The binder covers a surface of Herpetosiphonaceae acetoacetate decarboxylase where hydrophobic strand residues are bordered by loops rich in arginine and lysine. Nothing here is measured in a laboratory: structures and outcomes alike are computed.

Target sequence: MSALYDSAVEADRIAATTAYPPAPWVMQGTWVWCVHPVKRNAVADLLPAPLKPLWLPTGRTLAFSLVGQYGTGSTLHYGEAACGLILKFGPRPAIWIHGLVVDLDQSVAGGRNIWHLPKELARISWTNPNRDRISADQHGRLLLSFEGIPKRINGFNAGMNFDVLVVHQEELYRIPARFAGTVGITRKIRPFFPASGAWAKFGVSGYSISGLGHGRGDFGELIKV

Starting sequence of the 63-residue minibinder: DDEDDELEEKLFEKTLAYLLYLFFPSSSDDGSSTTTFKFSLDDDEDVEIIIDYANKKAYIFVS

The two are predicted to dock like this:
Amino acid sequence: MSALYDSAVEADRIAATTAYPPAPWVMQGTWVWCVHPVKRNAVADLLPAPLKPLWLPTGRTLAFSLVGQYGTGSTLHYGEAACGLILKFGPRPAIWIHGLVVDLDQSVAGGRNIWHLPKELARISWTNPNRDRISADQHGRLLLSFEGIPKRINGFNAGMNFDVLVVHQEELYRIPARFAGTVGITRKIRPFFPASGAWAKFGVSGYSISGLGHGRGDFGELIKV
Amino acid sequence: DDEDDELEEKLFEKTLAYLLYLFFPSSSDDGSSTTTFKFSLDDDEDVEIIIDYANKKAYIFVS
């Protein structure tokens, strides 16, 4: 039944046939995000060598999830959803992306060709104009949703630099990444990862730190580690 | 249950401070190695987090 459609095969075809702008890319827009513990033993074997999960108390490690929407001022205009792990690797904070979906084929192609990111095509949907719920789904199956998104959160101005770590053909790379903008923090936004979904292992274990971001993200050129 | 909730709240606060320390490094041009984050958490609590990068400490004030 679903054997006739394979999202990774579709993503490979898009990467082979779709033009995309060169690095660096700018993402100007809004993010809904969460940083949350997950059971370390549920996700540790997902990490490619030589990456290791952080050790948090009570057998947990630290995951992230997000949905972003990029518009005016961006290299490309699209929606994006991701989950993965927060890591310590070298002198800078790092993330490793487990799953990454976007709603624009040019973004799939650029992400896969420039950065070896595991971008696949999906639908990113806001349930109403007030933007209080957003979902990412693929082939009618929910990957991730955020609900109860406030229109704004009082926040602070922040800038950060971090690495996105990628293992491709057994080689480790980093993508220098930057965010500059405003950050609002809340306990009230919580990701939902359906137990039957492809990202089920990232279900929240305990507390979550969530929020909104508004600003500019930048992805630089891939660097071999 | 009260012990579990109290532990989780402490872990929330420590994780938040760690994330701020990790992702928002100090700019020490003014001779100070600290950064202060002030915000209202869910219109419920005022949170002030002071990161002392030189001593690798965080001070968390909730009211």
């Amino acid at each position: 039944m679903s054997a006739l459609y394979d999202s990774a095969v579709e993503a490979d075809r898009i990467a082979a046939t779709t033009a995309y702008p060169p690095a660096p890319w700018v993402m100007q827009g809004t993010w809904v995000w969460c940083v949350h513990p997950v059971k370390r033993n549920a996700v540790a074997d997902l990490l490619p060598a030589p990456l290791k999960p952080l050790w948090l108390p009570t057998g947990r490690t630290l995951a992230f999830s997000l949905v972003g929407q990029y518009g005016t001022g961006s290299t490309l205009h699209y929606g994006e959803a991701a989950c993965g792990l927060i890591l310590k690797f070298g002198p800078r904070p790092a993330i490793w992306i487990h799953g990454l979906v976007v709603d624009l084929d040019q973004s799939v192609a650029g992400g896969r060709n420039i950065w070896h990111l595991p971008k696949e095509l999906a639908r990113i949907s806001w349930t109403n104009p007030n933007r209080d719920r957003i979902s990412a789904d693929q082939h009618g199956r929910l990957l991730l949703s955020f609900e109860g998104i406030p229109k704004r959160i009082n926040g602070f101005n922040a800038g950060m630099n971090f690495d996105v770590l990628v293992v491709h053909q057994e080689e480790l790379y980093r993508i220098p990444a930057r965010f500059a903008g405003t950050v609002g923090i809340t306990r009230k936004i919580r990701p939902f990862f359906p137990a039957s979904g492809a990202w089920a292992k990232f279900g929240v274990s305990g507390y979550s730190i969530s929020g909104l971001g508004h600003g500019r993200g930048d992805f630089g050129e891939l660097i071999k580690v | 249950d009260d012990e579990d909730d109290e532990l989780e709240e402490k872990l929330f606060e420590k994780t938040l401070a760690y994330l701020l320390y990790l992702f928002f490094p100090s700019s020490s041009d003014d001779g100070s190695s600290t950064t202060t984050f002030k915000f209202s958490l869910d219109d419920d609590e005022d949170v002030e987090i002071i990161i002392d990068y030189a001593n690798k400490k965080a001070y968390i004030f909730v009211s």

The binder's helix lays F12, T15 and L16 against a patch around target I209, while its first strand covers target F156 and I185. Binder E9 and E45 form salt bridges with target R187. Each mutant is compared with the baseline, the best design so far. Changes always refer to binder positions.

## Mutant 1

Relative to the baseline, L to A at position 41 with D to E at position 42 is predicted to bind far worse. Binder L41 packs against target I185, T186 and R187, and binder D42 hydrogen-bonds to T186 and the R187 backbone. Alanine offers less packing surface and glutamate moves the carboxylate outward, but the mutant has no reliable pose to check.

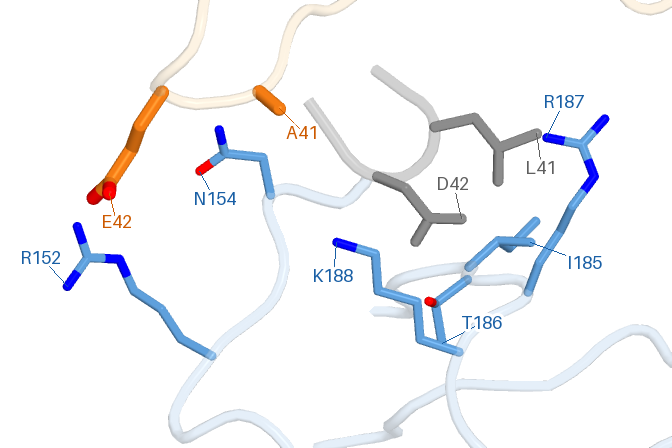
Changes L41A and D42E laid onto the baseline pose near target I185 to K188, with old side chains gray, new ones orange and target residues blue. Dashes in these pictures mark polar contacts in a single prediction; only those that persist from model to model count as bonds in the text.

## Mutant 2

With F to L at position 24 and F to H at position 37, the predicted interaction loses much of its strength. Binder F24 covers target A158 to M160, and binder F37 rests on target F156. Both replacements reduce hydrophobic surface, which may explain why no dependable pose emerges.

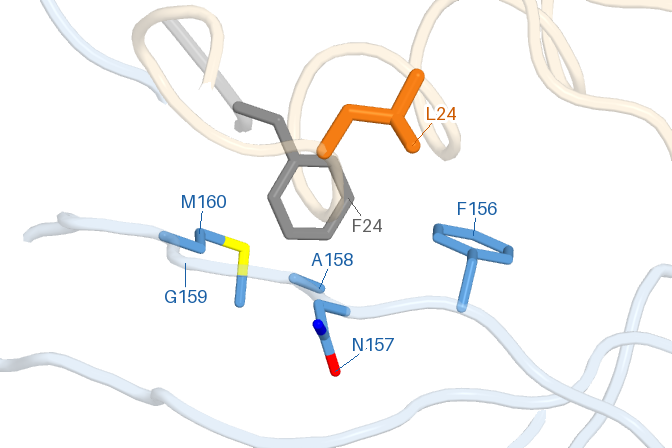
Change F24L near target A158, G159 and M160.

## Mutant 3

The mutant with L to V at position 20 and F to Y at position 23 shows much poorer predicted binding. Binder L20 only grazes target F156, whereas binder F23 nestles among target I86, P93, M160 and F162. A hydroxyl may suit that nonpolar site poorly, though the mutant's placement is uncertain.

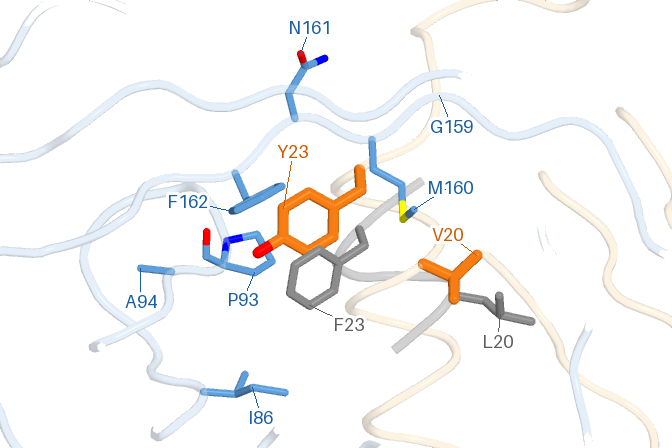
Changes F23Y and L20V, with target I86, P93, M160 and F162.

## Mutant 4

Changing F to L at position 24 and D to P at position 42 is expected to weaken binding greatly. Proline lacks the carboxylate that binder D42 presents to target T186, and it constrains the loop. The pose is unresolved, and both mutants with leucine at position 24 carry a second change, so its share is unknown.

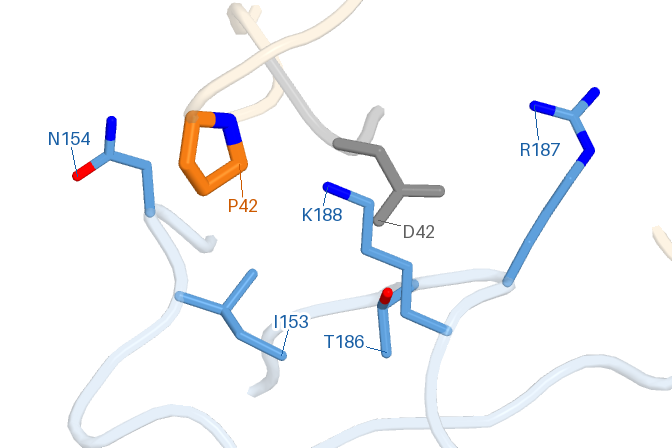
Change D42P laid onto the baseline pose near target T186, R187 and K188.

## Mutant 5

E to D at position 8 with F to R at position 23 gives a far weaker modelled interaction. Binder D8 trades a hydrogen bond to the target Y207 backbone for packing on Y207 and a salt bridge with target R60. Charged binder R23 abandons the nonpolar site and merely brushes target G159, while binder F24 loses target M160. These losses plausibly outweigh the salt bridge.

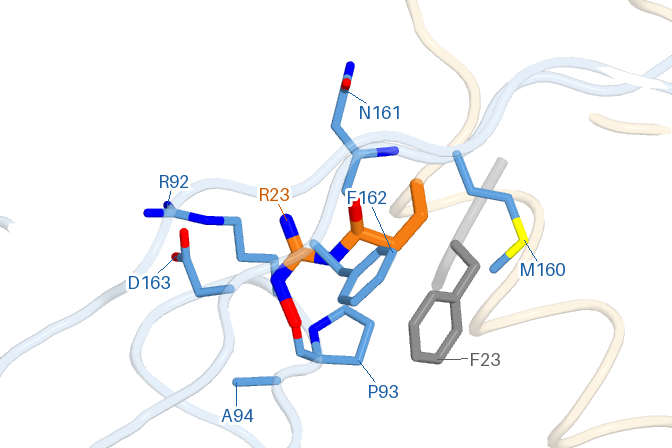
Change F23R near target P93, M160 and F162.

## Mutant 6

The mutant with L to I at position 11 and F to E at position 24 shows poorer predicted binding. Binder I11 leaves target Y207, and binder E24 replaces packing on target A158 to M160 with a backbone hydrogen bond to G159. Binder L7 gains target T58, apparently too little to offset the lost hydrophobic cover.

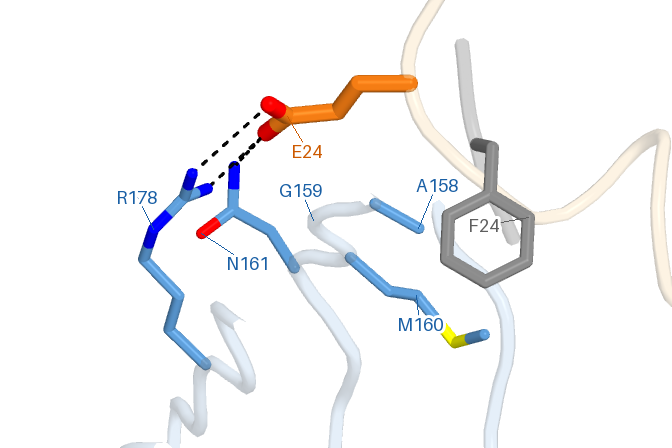
Change F24E near target A158, G159 and M160.

## Mutant 7

Against the baseline, L to A at position 19 with F to A at position 37 is predicted to bind far worse. The original side chains cover target V35 and F156, respectively. A methyl group is likely too short to do the same, and no credible pose is found.

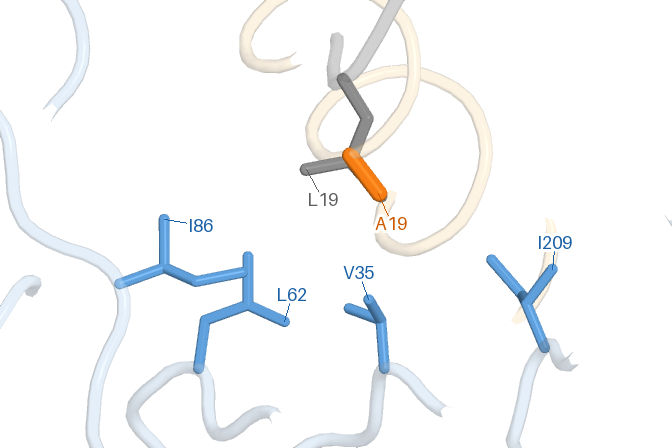
Change L19A near target V35, L62, I86 and I209.

## Mutant 8

With F to Y at position 37 and D to H at position 42, the computed interaction loses considerable strength. Binder Y37 retains target F156. Binder H42 still hydrogen-bonds to target T186, but exchanges the target's R187 backbone for that of G148. The pose shifts and binder T15 loses its hydrogen bond to target Y207, suggesting that the bulkier loop residue may disturb the wider fit.

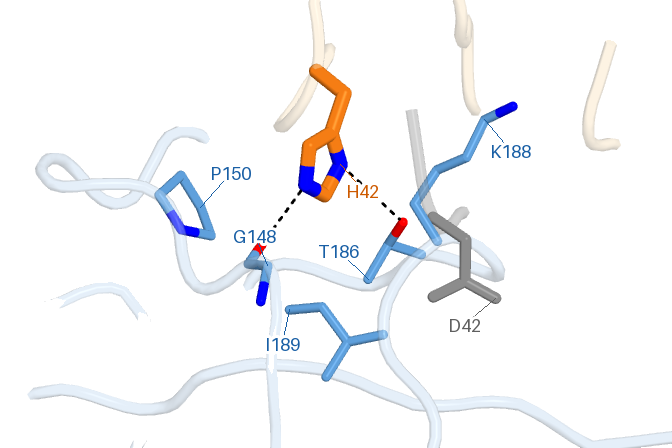
Change D42H, with the old binder laid onto the new pose, near target G148, T186 and K188.

## Mutant 9

The mutant with E to R at position 8 and F to Q at position 23 shows far poorer predicted binding. Binder R8 may be repelled by target R60, and glutamine removes the ring from beside target I86 and F162. Without a trustworthy pose, both explanations remain tentative.

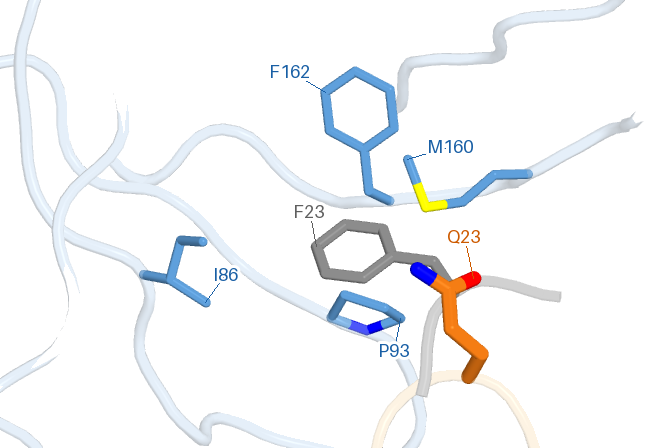
Change F23Q near target I86, P93, M160 and F162.

## Mutant 10

F to W at position 23 with L to Q at position 41 is expected to bind far worse than the baseline. Binder W23 keeps target P93 and M160 but loses I86 and F162 despite its size. Binder Q41 gives up leucine's packing and hydrogen-bonds to the target backbone at N154 and I185. The pose shifts, and these polar bonds seem a poor substitute.

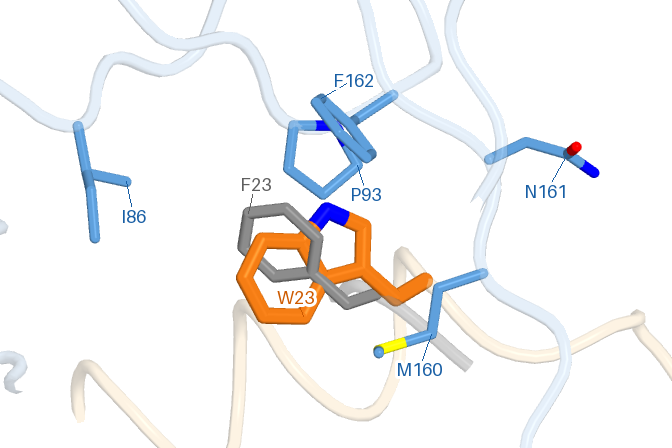
Change F23W near target I86, P93, M160 and F162.

## Mutant 11

With F to W at position 37 and L to E at position 41, the predicted interaction falls well below the baseline's strength. No convincing pose results. Tryptophan may crowd target F156, and glutamate puts a charge where leucine covers nonpolar target I185.

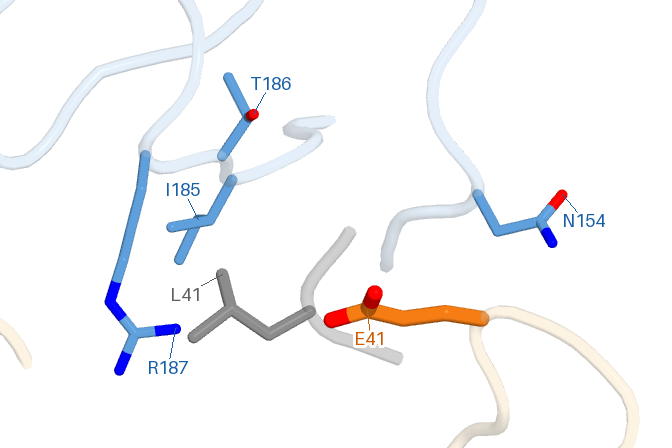
Change L41E laid onto the baseline pose near target I185, T186 and R187.

## Mutant 12

The mutant with L to I at position 19 and F to Y at position 39 shows much poorer modelled binding. Isoleucine alters the shape facing target V35, and tyrosine adds a hydroxyl to a ring lying on target F156 and I185. These modest changes leave the pose undetermined, hinting at a close fit at one or both sites.

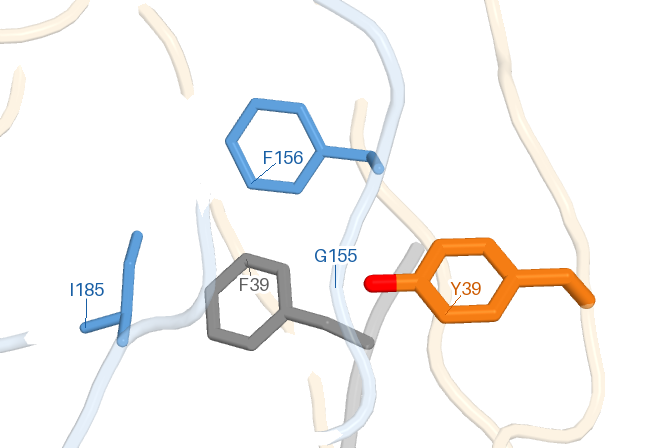
Change F39Y laid onto the baseline pose near target F156 and I185.

## Mutant 13

Relative to the baseline, E to M at position 9 with F to Y at position 23 is predicted to bind far worse. Binder M9 packs on target Y207 but cannot form the salt bridge with target R187. Binder Y23 keeps target P93, M160 and F162 but loses I86. Both tyrosine 23 mutants fare badly, though neither isolates that change.

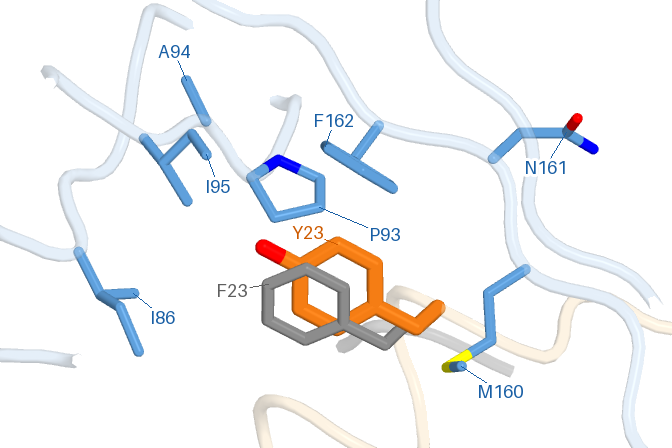
Change F23Y near target I86, P93, M160 and F162.

## Mutant 14

E to Q at position 9 with L to D at position 41 costs the predicted interaction much of its strength. Binder Q9 likewise exchanges target R187 for Y207. In a shifted pose, binder D41 leaves target I185 and forms a salt bridge with target K188, which apparently cannot make up for the lost packing.

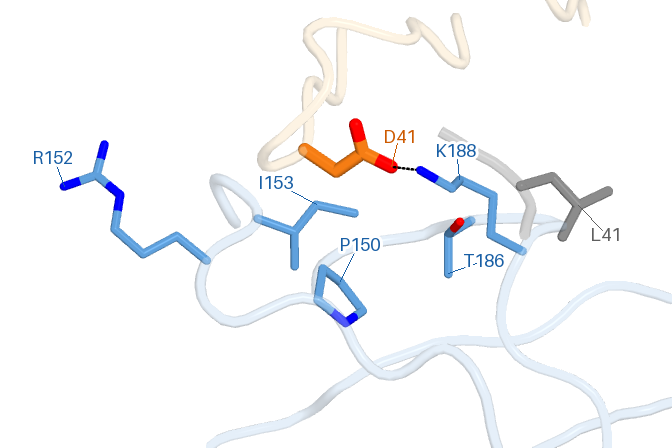
Change L41D, with the old binder laid onto the new pose, near target P150, T186 and K188.

## Mutant 15

The mutant with L to M at position 11 and L to Y at position 41 shows far poorer predicted binding, with no reliable pose. Methionine is a more flexible partner for target Y207, and tyrosine may be too bulky beside target I185. Since smaller and polar replacements also fare badly, position 41 may need both leucine's shape and its hydrophobicity.

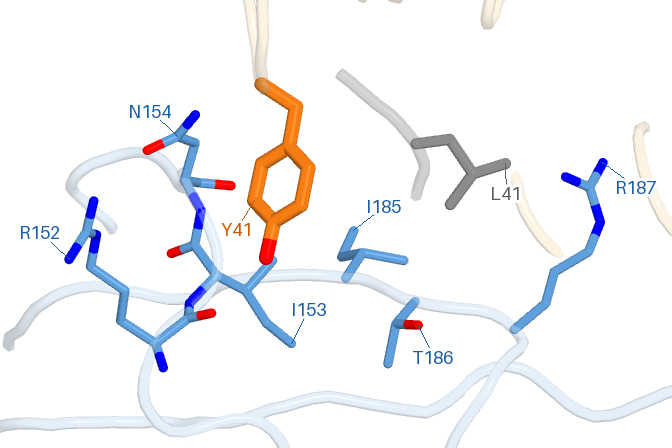
Change L41Y laid onto the baseline pose near target I185, T186 and R187.

## Mutant 16

Y to W at position 18 with F to S at position 23 is predicted to bind better than the baseline. Binder Y18 scarcely reaches target L54, whereas the larger W18 packs on both L54 and K88. Binder S23 loses target I86 and F162, keeps P93 and M160, and gains a backbone-to-backbone hydrogen bond with N161. A small side chain may let the backbones approach.

The pose shifts: binder E8 now forms a salt bridge with target R60, binder F12 gains target V35, and binder E9 moves from target R187 to Y207. The phenylalanine at position 23 and the salt bridge from position 9 are thus dispensable in this pose. Neither change can be credited alone, and both enter the new baseline.

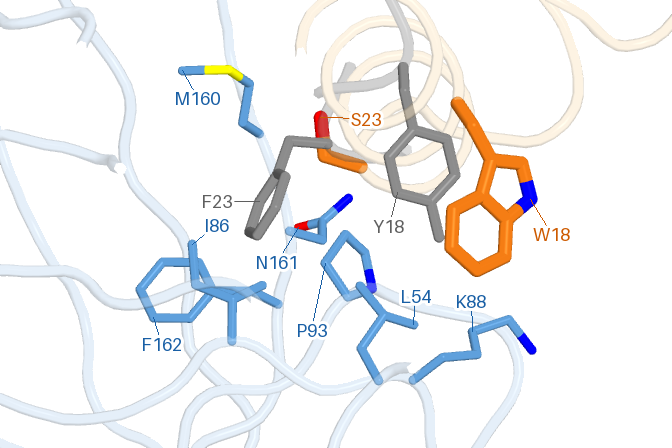
Changes F23S and Y18W near target L54, K88, P93, M160 and N161.

## Mutant 17

With E to H at position 8 and S to L at position 23, the modelled interaction loses much of the new baseline's strength. Binder H8 forfeits the salt bridge with target R60 and only skims T58 and Y207. Binder L23 keeps target P93 and M160 but loses the N161 backbone bond, consistent with a preference for a small residue. Binder F39 also loses target N154 and G155.

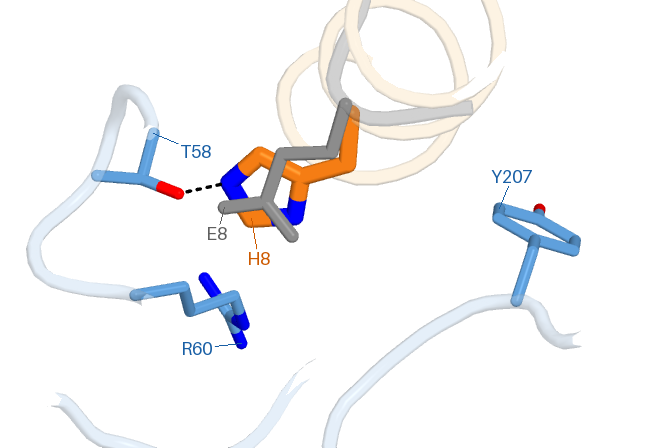
Change E8H near target T58, R60 and Y207.

## Mutant 18

The mutant with D to E at position 5 and E to F at position 8 shows better predicted binding. Binder D5 makes little contact, but the longer E5 takes over the salt bridge with target R60. Binder F8 packs among target P37, L56, R60 and Y207, and binder E13 gains a hydrogen bond to Y207, although binder W18 loses target L54. The pair seems to add hydrophobic packing while preserving the charge pairing, and both changes are kept.

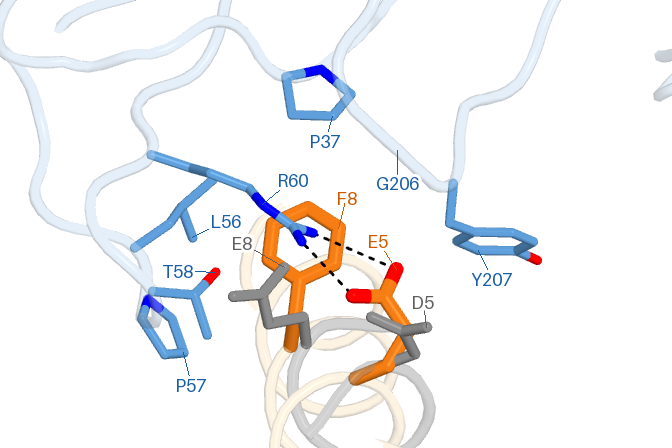
Changes E8F and D5E near target P37, L56, R60 and Y207.

## What the predictions favor

Mutant 18, which also carries the changes of mutant 16, is the best design overall. Its interface is confidently modelled, and it is predicted to bind far better than the start.

Final sequence: DDEDEELFEKLFEKTLAWLLYLSFPSSSDDGSSTTTFKFSLDDDEDVEIIIDYANKKAYIFVS

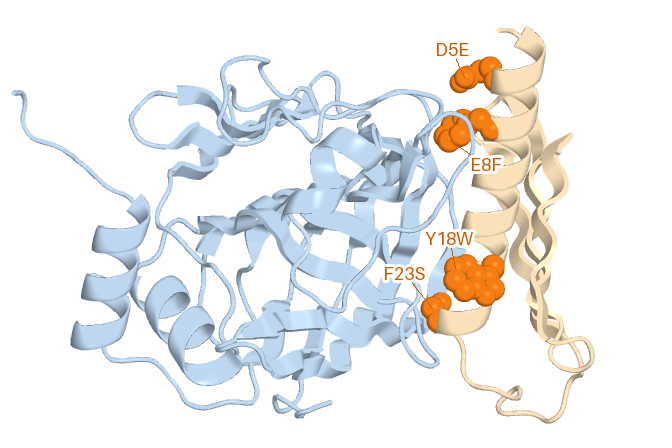
The final complex, with the target pale blue, the binder pale orange and side chains that differ from the start as orange spheres.

Because every mutant pairs two changes, preferences at single positions are inferences. Along the binder's helix, the predictions favor an acid at position 5 for target R60, phenylalanines at 8 and 12 against target Y207, and a large aromatic at 18 beside target K88. They favor leucine at 19 against target I86 and P93, and serine at 23, where the backbone pairs with target N161.

Beyond the helix, they favor binder F24 over target A158 and M160, binder F37 and F39 on target F156, and binder L41 on target I185. Aspartate at binder position 42 supplies hydrogen bonds at target T186 and R187, and acids at 43 and 45 meet target R152 and R187.

The predictions argue against charged, polar or resized replacements at the binder's hydrophobic positions 24, 37, 39 and 41, against replacing its D42, and against exchanging its S23 for a bulkier residue. A new salt bridge does not appear to repay lost nonpolar packing on this surface.